A tryptophan on a helix, flanked by a lysine and an arginine, is the landmark of this site on a MoaD/ThiS family protein from Pelomicrobium. Beside the helix lie a proline-bearing loop and the target's N-terminal stretch. The binder is a nanobody, numbered sequentially along its chain rather than by an antibody scheme. All structures and binding effects here are predicted by computation, and none is measured in the laboratory.

Target sequence: MTAGRVISVARILYFASLVEALGKSSEEVSVPSAGVPVKWLLARLRARGGPWSVHLRDDRVQVTINKKFVELDETVTDSDDVAIVPTRRE

Starting binder: QVQLQESGGGLVQAGGSLRLSCAASGSVGSDRMWTWYRQAPGKQREWVATMEKKGPTPYASSVEGRFTLSRDNAKNTVYLQMNSLKPEDTAVYYCNLDLLNIEYWGQGTQVTVSS

A model of the two together, with the target as the first chain:
């Protein structure tokens, strides 16, 4: 049987109005080592409630992985830099 | 220490249903994240669905509307109900548990969908 393994993390960067709205500019989020889609990450962040559930809706943000814009089905792996950018300037 | 046991796989005709189970042994508490992955022969492991204590349960686009996660907290078990199965659902299904910054994997259970 498998023993537990050290966690994998992705680094999240918040840009523009999201920094003020969410109260942070960056963080690390635990992700399963096999990777997860961007939509998983957004859903996990929205589950925090409050400003997270309002500002991180799929239709209100765009996401980059390692500085490239990606669709929500794209996989985030450990050591990736994930940037979340609001879709309009506020 | 936690160990995961998957079960419920098997051979099924297209259009059929299966329910997979993933049971955790040991103390898991309440703050945990369950994920199902699958891996077809010759393909990379694919995320299927994730369940947390609260909040929405996201599914891969390829299974949305056909697969449903549920849990029985008294048994430390998560279930994947798979309906309207297709041959492309054929894969080994793996359970993953993220608990207190440690992840655990099951051994996998084979699902084979014949056309």
């Amino acid at each position: 049987m498998t023993a537990g393994r050290v966690i994998s993390v992705a680094r999240i960067l918040y840009f523009a109005s999201l920094v003020e709205a969410l109260g942070k500019s960056s963080e690390e989020v635990s992700v399963p080592s096999a990777g997860v889609p961007v939509k998983w990450l957004l859903a996990r962040l929205r589950a925090r409630g409050g400003p997270w559930s309002v500002h991180l809706r799929d239709d209100r943000v765009q996401v980059t992985i390692n500085k490239k814009f990606v669709e929500l089905d794209e996989t985030v792996t450990d050591s990736d830099d994930v940037a979340i950018v609001p879709t309009r300037r506020e | 220490q936690v160990q995961l046991q998957e079960s419920g796989g098997g051979l099924v005709q297209a259009g059929g249903s299966l329910r997979l189970s993933c049971a955790a042994s040991g103390s898991v508490g309440s703050d945990r994240m369950w994920t199902w992955y699958r891996q077809a022969p010759g393909k990379q492991r694919e995320w299927v669905a994730t369940m947390e204590k609260k909040g929405p349960t996201p599914y891969a686009s390829s299974v949305e509307g056909r697969f449903t996660l549920s849990r029985d907290n008294a048994k430390n078990t998560v279930y994947l109900q798979m309906n309207s199965l297709k041959p492309e659902d054929t894969a080994v299904y793996y359970c993953n548990l993220d608990l207190l910054n440690i992840e655990y994997w099951g051994q996998g259970t084979q699902v084979t969908v014949s056309s």

At the start, the binder's CDR2 faces target Lys39, Trp40 and Arg44, while CDR3 runs along target Gly4 to Ile7 and reaches Ser33. Each mutant is made from the running best, initially the starting binder.

## p.Thr50Leu + p.Glu103Asn

The binder with p.Thr50Leu + p.Glu103Asn is predicted to underperform the running best by a wide margin. Before the change, Thr50 in CDR2 packs against and hydrogen-bonds to target Trp40, and Glu103 in CDR3 hydrogen-bonds to target Arg5 and Ser33. Leucine has no hydroxyl and asparagine is shorter than glutamate, but the mutant cannot be placed reliably, and the two effects cannot be separated.

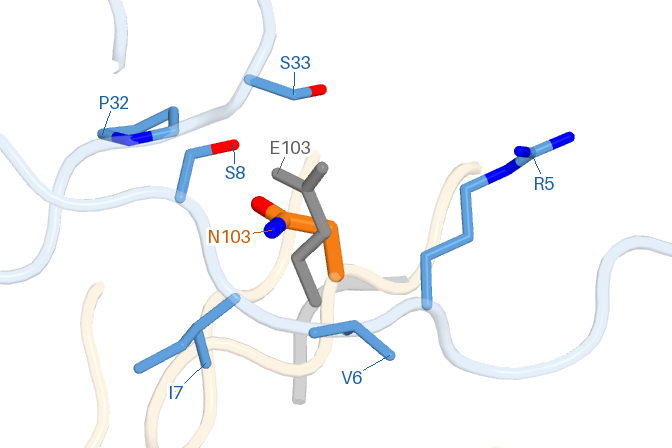
p.Glu103Asn laid onto the earlier pose near target Arg5, Pro32 and Ser33, with the old side chain gray, the new one orange and target residues blue. Only one of the repeated predictions is pictured each time, with dashes for its possible hydrogen bonds; a bond that most other predictions lack is treated as absent in the text.

## p.Glu103Arg

For p.Glu103Arg, the computed verdict is strongly destabilizing for binding. Glu103 pairs backbone to backbone with target Arg5 and hydrogen-bonds to both the side chain and backbone of target Ser33. With arginine, no dependable binding arrangement emerges. A longer, positive side chain probably suits neither the serine contacts nor the nearby arginine.

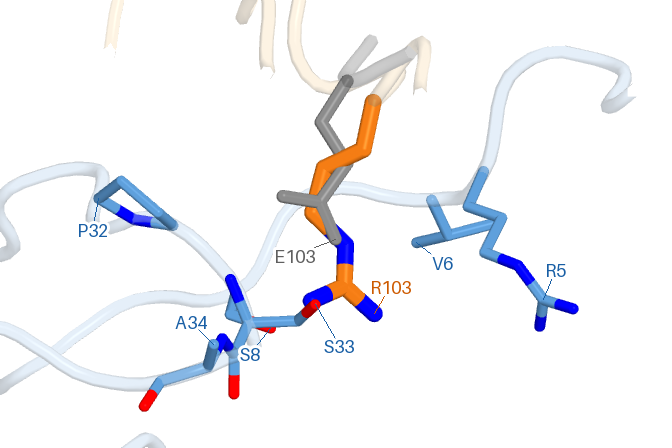
p.Glu103Arg laid onto the earlier pose near target Arg5, Ser33 and Ala34.

## p.Pro58Val

The modelled interaction between the target and the p.Pro58Val mutant benefits. Both proline and valine at this CDR2 position pack against target Trp40. Valine may fit the ring better or relax the backbone, but the contacts do not explain the gain, and some are lost, including Thr50's hydrogen bond to target Trp40. This mutant becomes the running best.

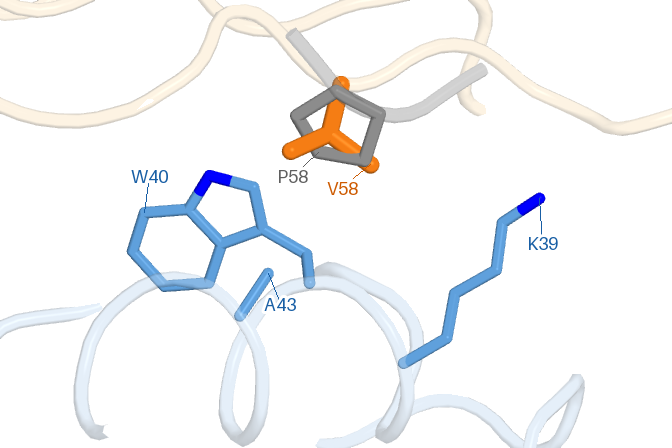
p.Pro58Val beside target Lys39, Trp40 and Ala43.

## p.Tyr59Ile

Introducing p.Tyr59Ile lowers the binder's predicted affinity. Either residue hydrogen-bonds to target Lys39 through its backbone, and Glu103 even gains a salt bridge with target Arg5. The contacts leave the drop unexplained; tyrosine may help support the binder's own CDR2.

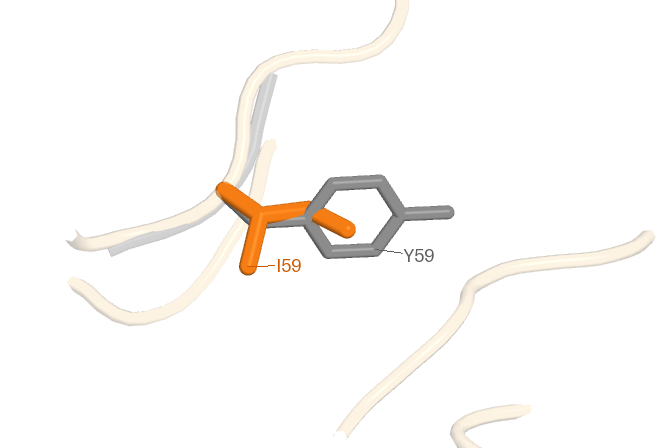
p.Tyr59Ile, with no target residue near enough to draw.

## p.Gly55Pro + p.Ile102Asp

Against the target, the p.Gly55Pro + p.Ile102Asp mutant is predicted to perform worse than the running best. Gly55 in CDR2 grazes target Ala47, and Ile102 in CDR3 packs against target Gly4 and Arg5. Neither replacement keeps a steady contact. The binder shifts, and Asn101 loses its backbone bond to target Ile7. Either the rigid proline or the new charge could be responsible.

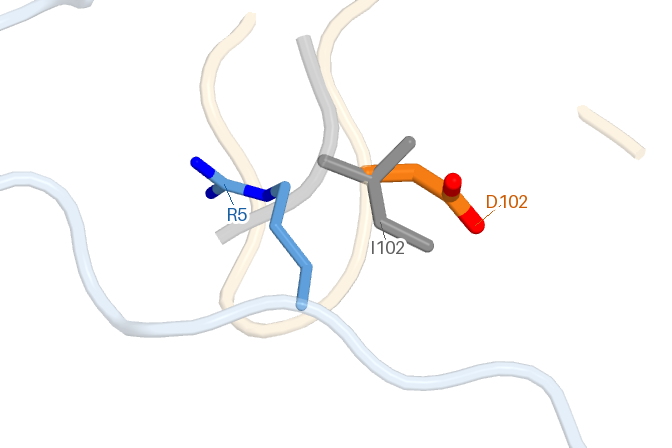
p.Ile102Asp near target Arg5, with the old binder laid onto the new pose.

## p.Thr50Asn + p.Tyr59Asn

With p.Thr50Asn + p.Tyr59Asn, the complex is expected to form far less readily. Asn50 keeps the packing against target Trp40 and restores a hydrogen bond to it, and Asn59 retains the backbone bond to target Lys39. Framework Trp47 loses its packing on that lysine, but little in the contacts accounts for so large a fall.

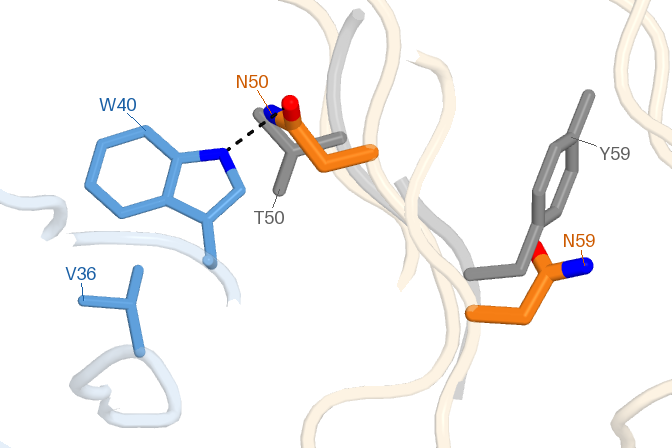
p.Thr50Asn + p.Tyr59Asn with target Val36 and Trp40.

## p.Tyr104Asp

The binder with p.Tyr104Asp falls far short of the running best in predicted binding. Tyr104, at the end of CDR3, lies against target Gly4, and the mutant has no trustworthy docking arrangement. A broad ring can cover a glycine's exposed backbone and may also brace CDR3; a small, charged aspartate is unlikely to do either.

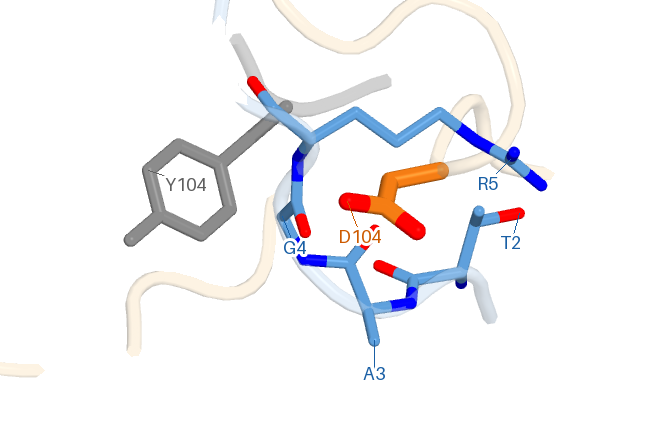
p.Tyr104Asp laid onto the earlier pose near target Ala3, Gly4 and Arg5.

## p.Thr50Phe + p.Glu52Trp

The p.Thr50Phe + p.Glu52Trp change is computed to be strongly destabilizing for binding. It replaces Thr50, which packs against target Trp40, and Glu52, which forms a salt bridge with target Arg44. The mutant cannot be positioned with confidence. Crowding of the helix by the two rings and loss of the charge pair are both plausible causes.

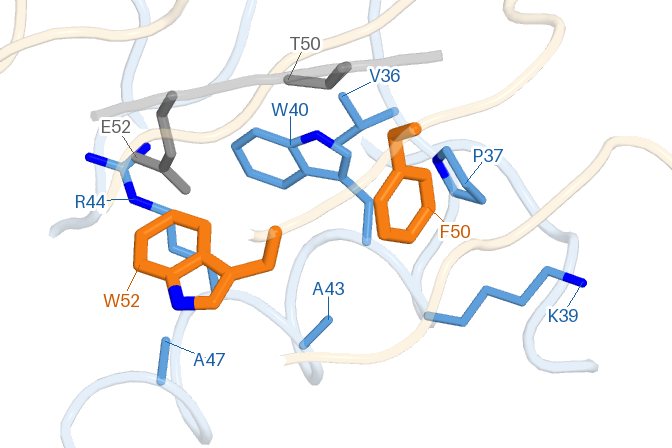
p.Thr50Phe + p.Glu52Trp beside target Trp40, Ala43 and Arg44.

## p.Glu103Asp

The predicted interaction between the target and the p.Glu103Asp mutant suffers badly. Aspartate keeps a hydrogen bond to target Ser33 but loses glutamate's bonds to the backbones of target Arg5 and Ser33, along with its packing on target Ile7 and Ser33. Since the charge is unchanged, glutamate's extra reach appears to matter.

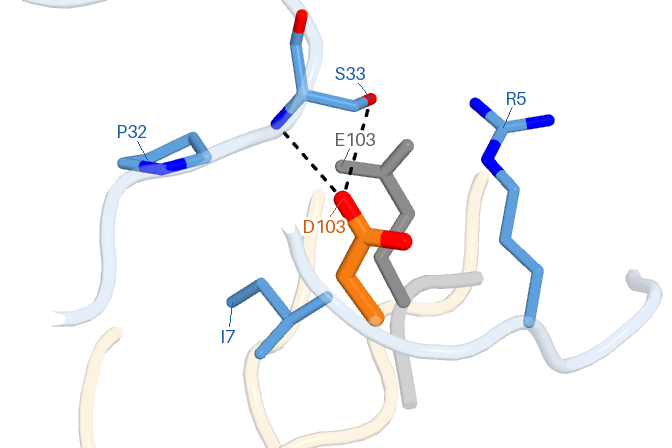
p.Glu103Asp among target Arg5, Ile7, Pro32 and Ser33.

## p.Lys53Asp

Introducing p.Lys53Asp raises the binder's predicted affinity. Neither residue at this CDR2 position touches the target steadily, though nearby Pro56 now packs against target Ala43 and Arg44. The effect is presumably indirect: the loop may settle differently, or a negative charge may better suit a helix carrying lysine and arginine. The running best now holds Asp53 and Val58.

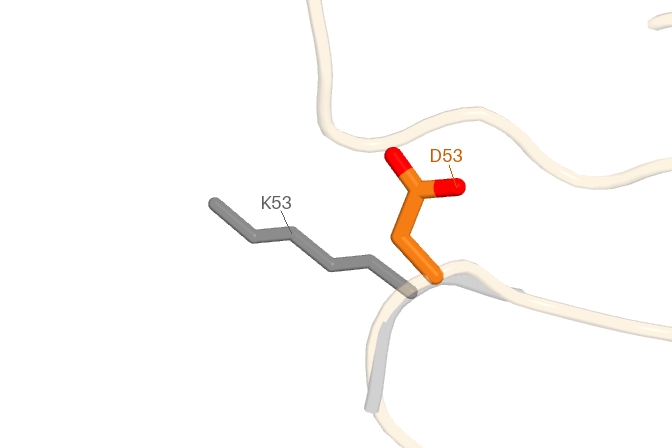
p.Lys53Asp, with no target residue within drawing distance.

## p.Asn101Asp

The p.Asn101Asp mutant is predicted to perform on par with the running best. Aspartate, nearly the same shape as asparagine, preserves this CDR3 position's backbone bond with target Ile7 and its hydrogen bond to target Ser30. Added packing on that isoleucine brings no clear benefit, and Asn101 stays.

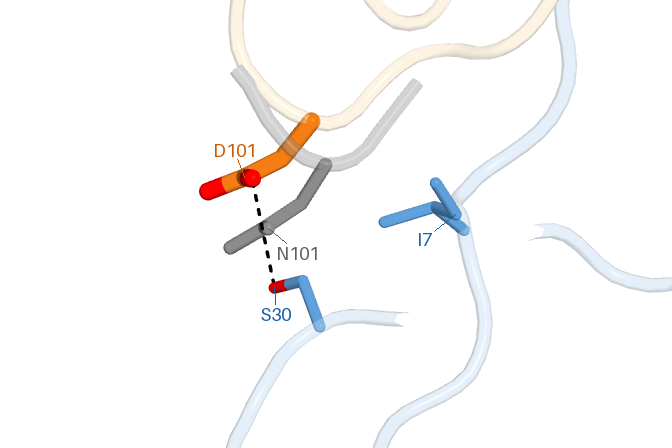
p.Asn101Asp beside target Ile7 and Ser30.

## p.Asp98Phe + p.Ile102Gly

With p.Asp98Phe + p.Ile102Gly, the modelled complex forms more readily. Asp98 only brushes the target, whereas Phe98 packs against target Ser8, Ser30, Val31 and Pro32. Gly102 gives up isoleucine's packing on target Gly4 and Arg5, and Asn101 loses its hydrogen bonds to target Ile7 and Ser30. A ring covering this uncharged patch is an appealing explanation, but glycine's flexibility may also contribute. Both CDR3 mutations join the running best.

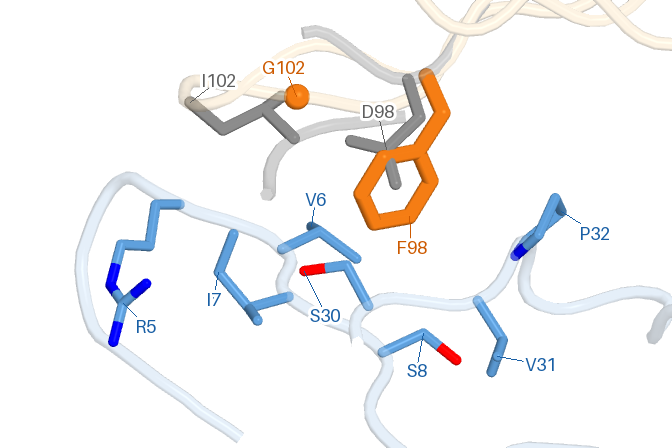
p.Asp98Phe + p.Ile102Gly with target Arg5, Ser8, Ser30, Val31 and Pro32.

## p.Phe98Tyr

The binder with p.Phe98Tyr roughly matches the running best in predicted binding. Tyrosine covers the same patch and adds a hydrogen bond to the backbone of target Ser8. That bond may only repay the cost of taking the hydroxyl out of water. Phe98 is retained.

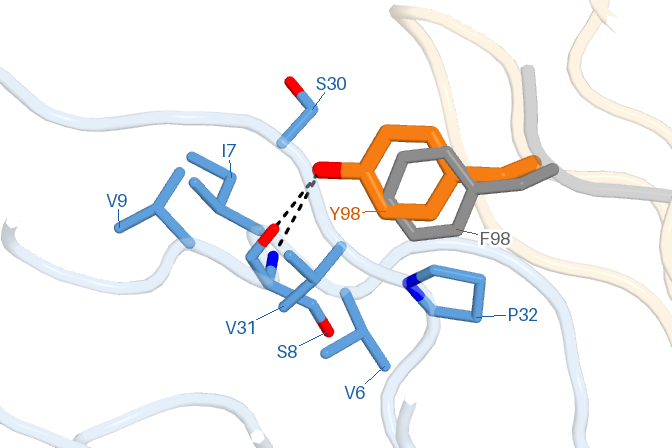
p.Phe98Tyr beside target Ser8, Ser30, Val31 and Pro32.

## p.Val58Met

For p.Val58Met, the computed verdict is destabilizing for binding. Methionine keeps valine's packing on target Lys39 and Trp40 and reaches target Ala43. However, Pro56 loses contact with target Ala43 and Ala47, and framework Glu64 loses its salt bridge with target Lys39. Despite some new contacts elsewhere, the longer side chain seems to unsettle CDR2's fit along the helix.

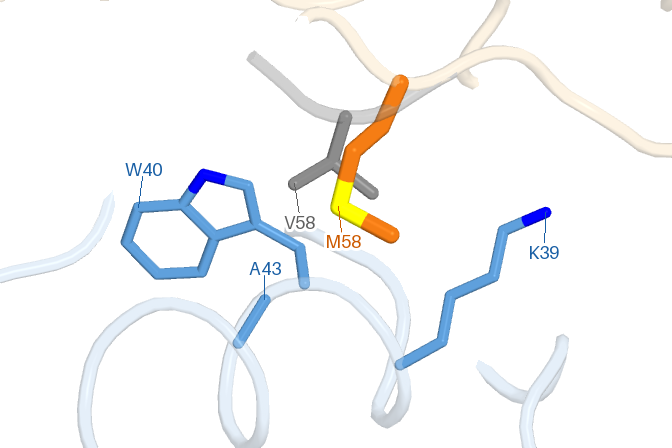
p.Val58Met beside target Lys39, Trp40 and Ala43.

## p.Thr50Gly

The modelled interaction between the target and the p.Thr50Gly mutant suffers. Threonine packs against target Trp40, which glycine scarcely reaches. The contacts of Pro56 with target Ala47 and of Glu64 with target Lys39 also disappear. Removing the side chain probably leaves a gap beside the tryptophan.

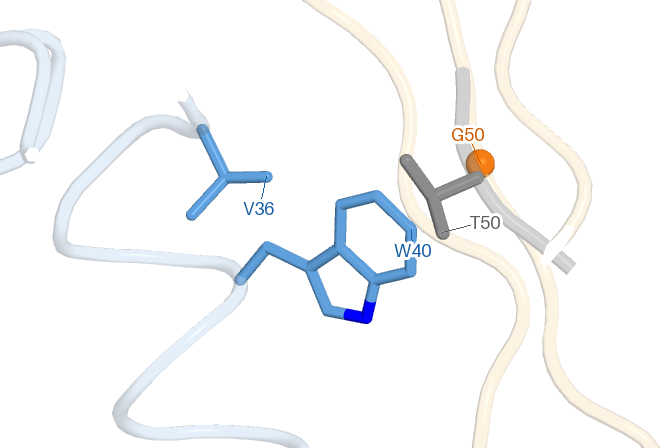
p.Thr50Gly near target Val36 and Trp40.

## p.Asn101Asp with Phe98 and Gly102

Introducing p.Asn101Asp into the current running best leaves its predicted affinity about the same. In this version of CDR3, either residue only skims target Arg5, so the added negative charge finds no steady partner. Asn101 again stays.

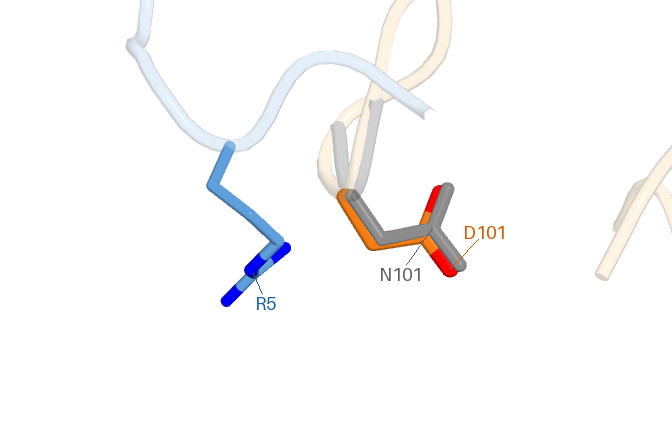
p.Asn101Asp near target Arg5.

## p.Thr35Leu + p.Tyr59Gln

Against the target, the p.Thr35Leu + p.Tyr59Gln mutant is predicted to perform far worse than the running best. Leu35 in CDR1 packs on target Pro32, which threonine hardly touches, and Gln59 keeps the backbone bond to target Lys39. Meanwhile, Trp47 loses its packing on target Val36, and Phe98 on target Ser8. Leucine may crowd the interface, but every mutant lacking Tyr59 has lost ground, so either mutation could be the cause.

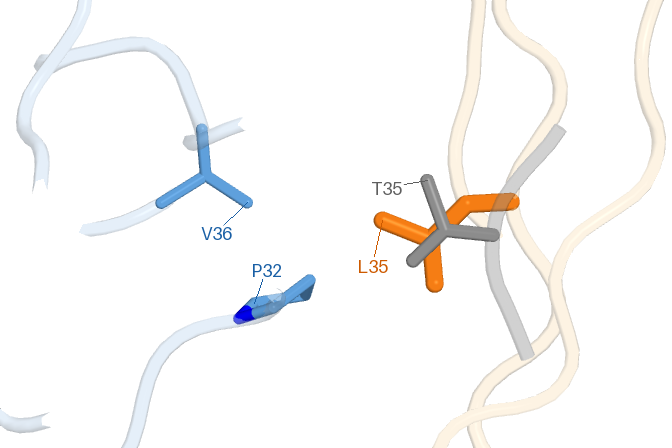
p.Thr35Leu beside target Pro32 and Val36.

## p.Glu52Asp

With p.Glu52Asp, the complex is expected to form about as readily. The shorter acid loses its packing on target Arg44 but keeps the salt bridge, suggesting that charge matters more than length here. The binder's Lys54 comes close to the like-charged arginine, and Glu64 loses its salt bridge with target Lys39, without a clear net cost. Glu52 is kept.

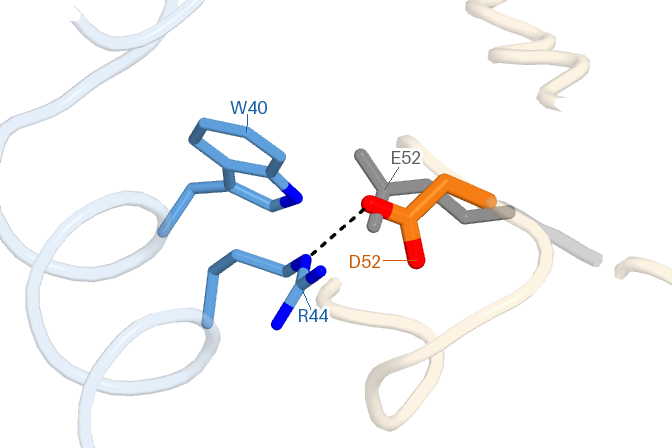
p.Glu52Asp beside target Trp40 and Arg44.

## The resulting design

The best design overall carries p.Lys53Asp + p.Pro58Val + p.Asp98Phe + p.Ile102Gly. It is predicted to bind far better than the starting binder, and its interface is modelled with confidence.

Final binder: QVQLQESGGGLVQAGGSLRLSCAASGSVGSDRMWTWYRQAPGKQREWVATMEDKGPTVYASSVEGRFTLSRDNAKNTVYLQMNSLKPEDTAVYYCNLFLLNGEYWGQGTQVTVSS

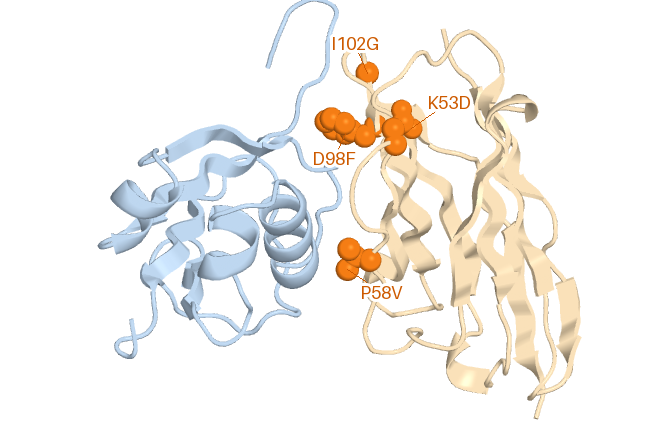
The whole final complex, with the target pale blue, the binder pale orange and side chains that differ from the start as orange spheres.

## What the target favors

At the helix, the predictions favor surrounding target Trp40 with the binder's Met33, Trp47, Thr50 and a compact Val58. An acid of either length at binder position 52 pairs with target Arg44, Glu64 pairs with target Lys39, and aspartate is preferred to lysine at binder position 53.

At the loop, they favor phenylalanine or tyrosine at binder position 98, over target Ser30 to Pro32, a gain seen only together with Gly102. Target Ser33 is best served by a full-length glutamate at binder position 103, while framework Tyr37 and Trp105 rest against target Ala34. Binder position 101 accepts asparagine or aspartate.

The predictions argue against shortening Glu103 or reversing its charge, lengthening Val58 to methionine, and removing Tyr59 or Tyr104, even though neither tyrosine ring makes a steady target contact in the final model. Glycine at binder position 50 is also disfavored, and larger residues there fare poorly, though only tested in pairs. An extra hydrogen bond or packing contact does not by itself improve predicted binding.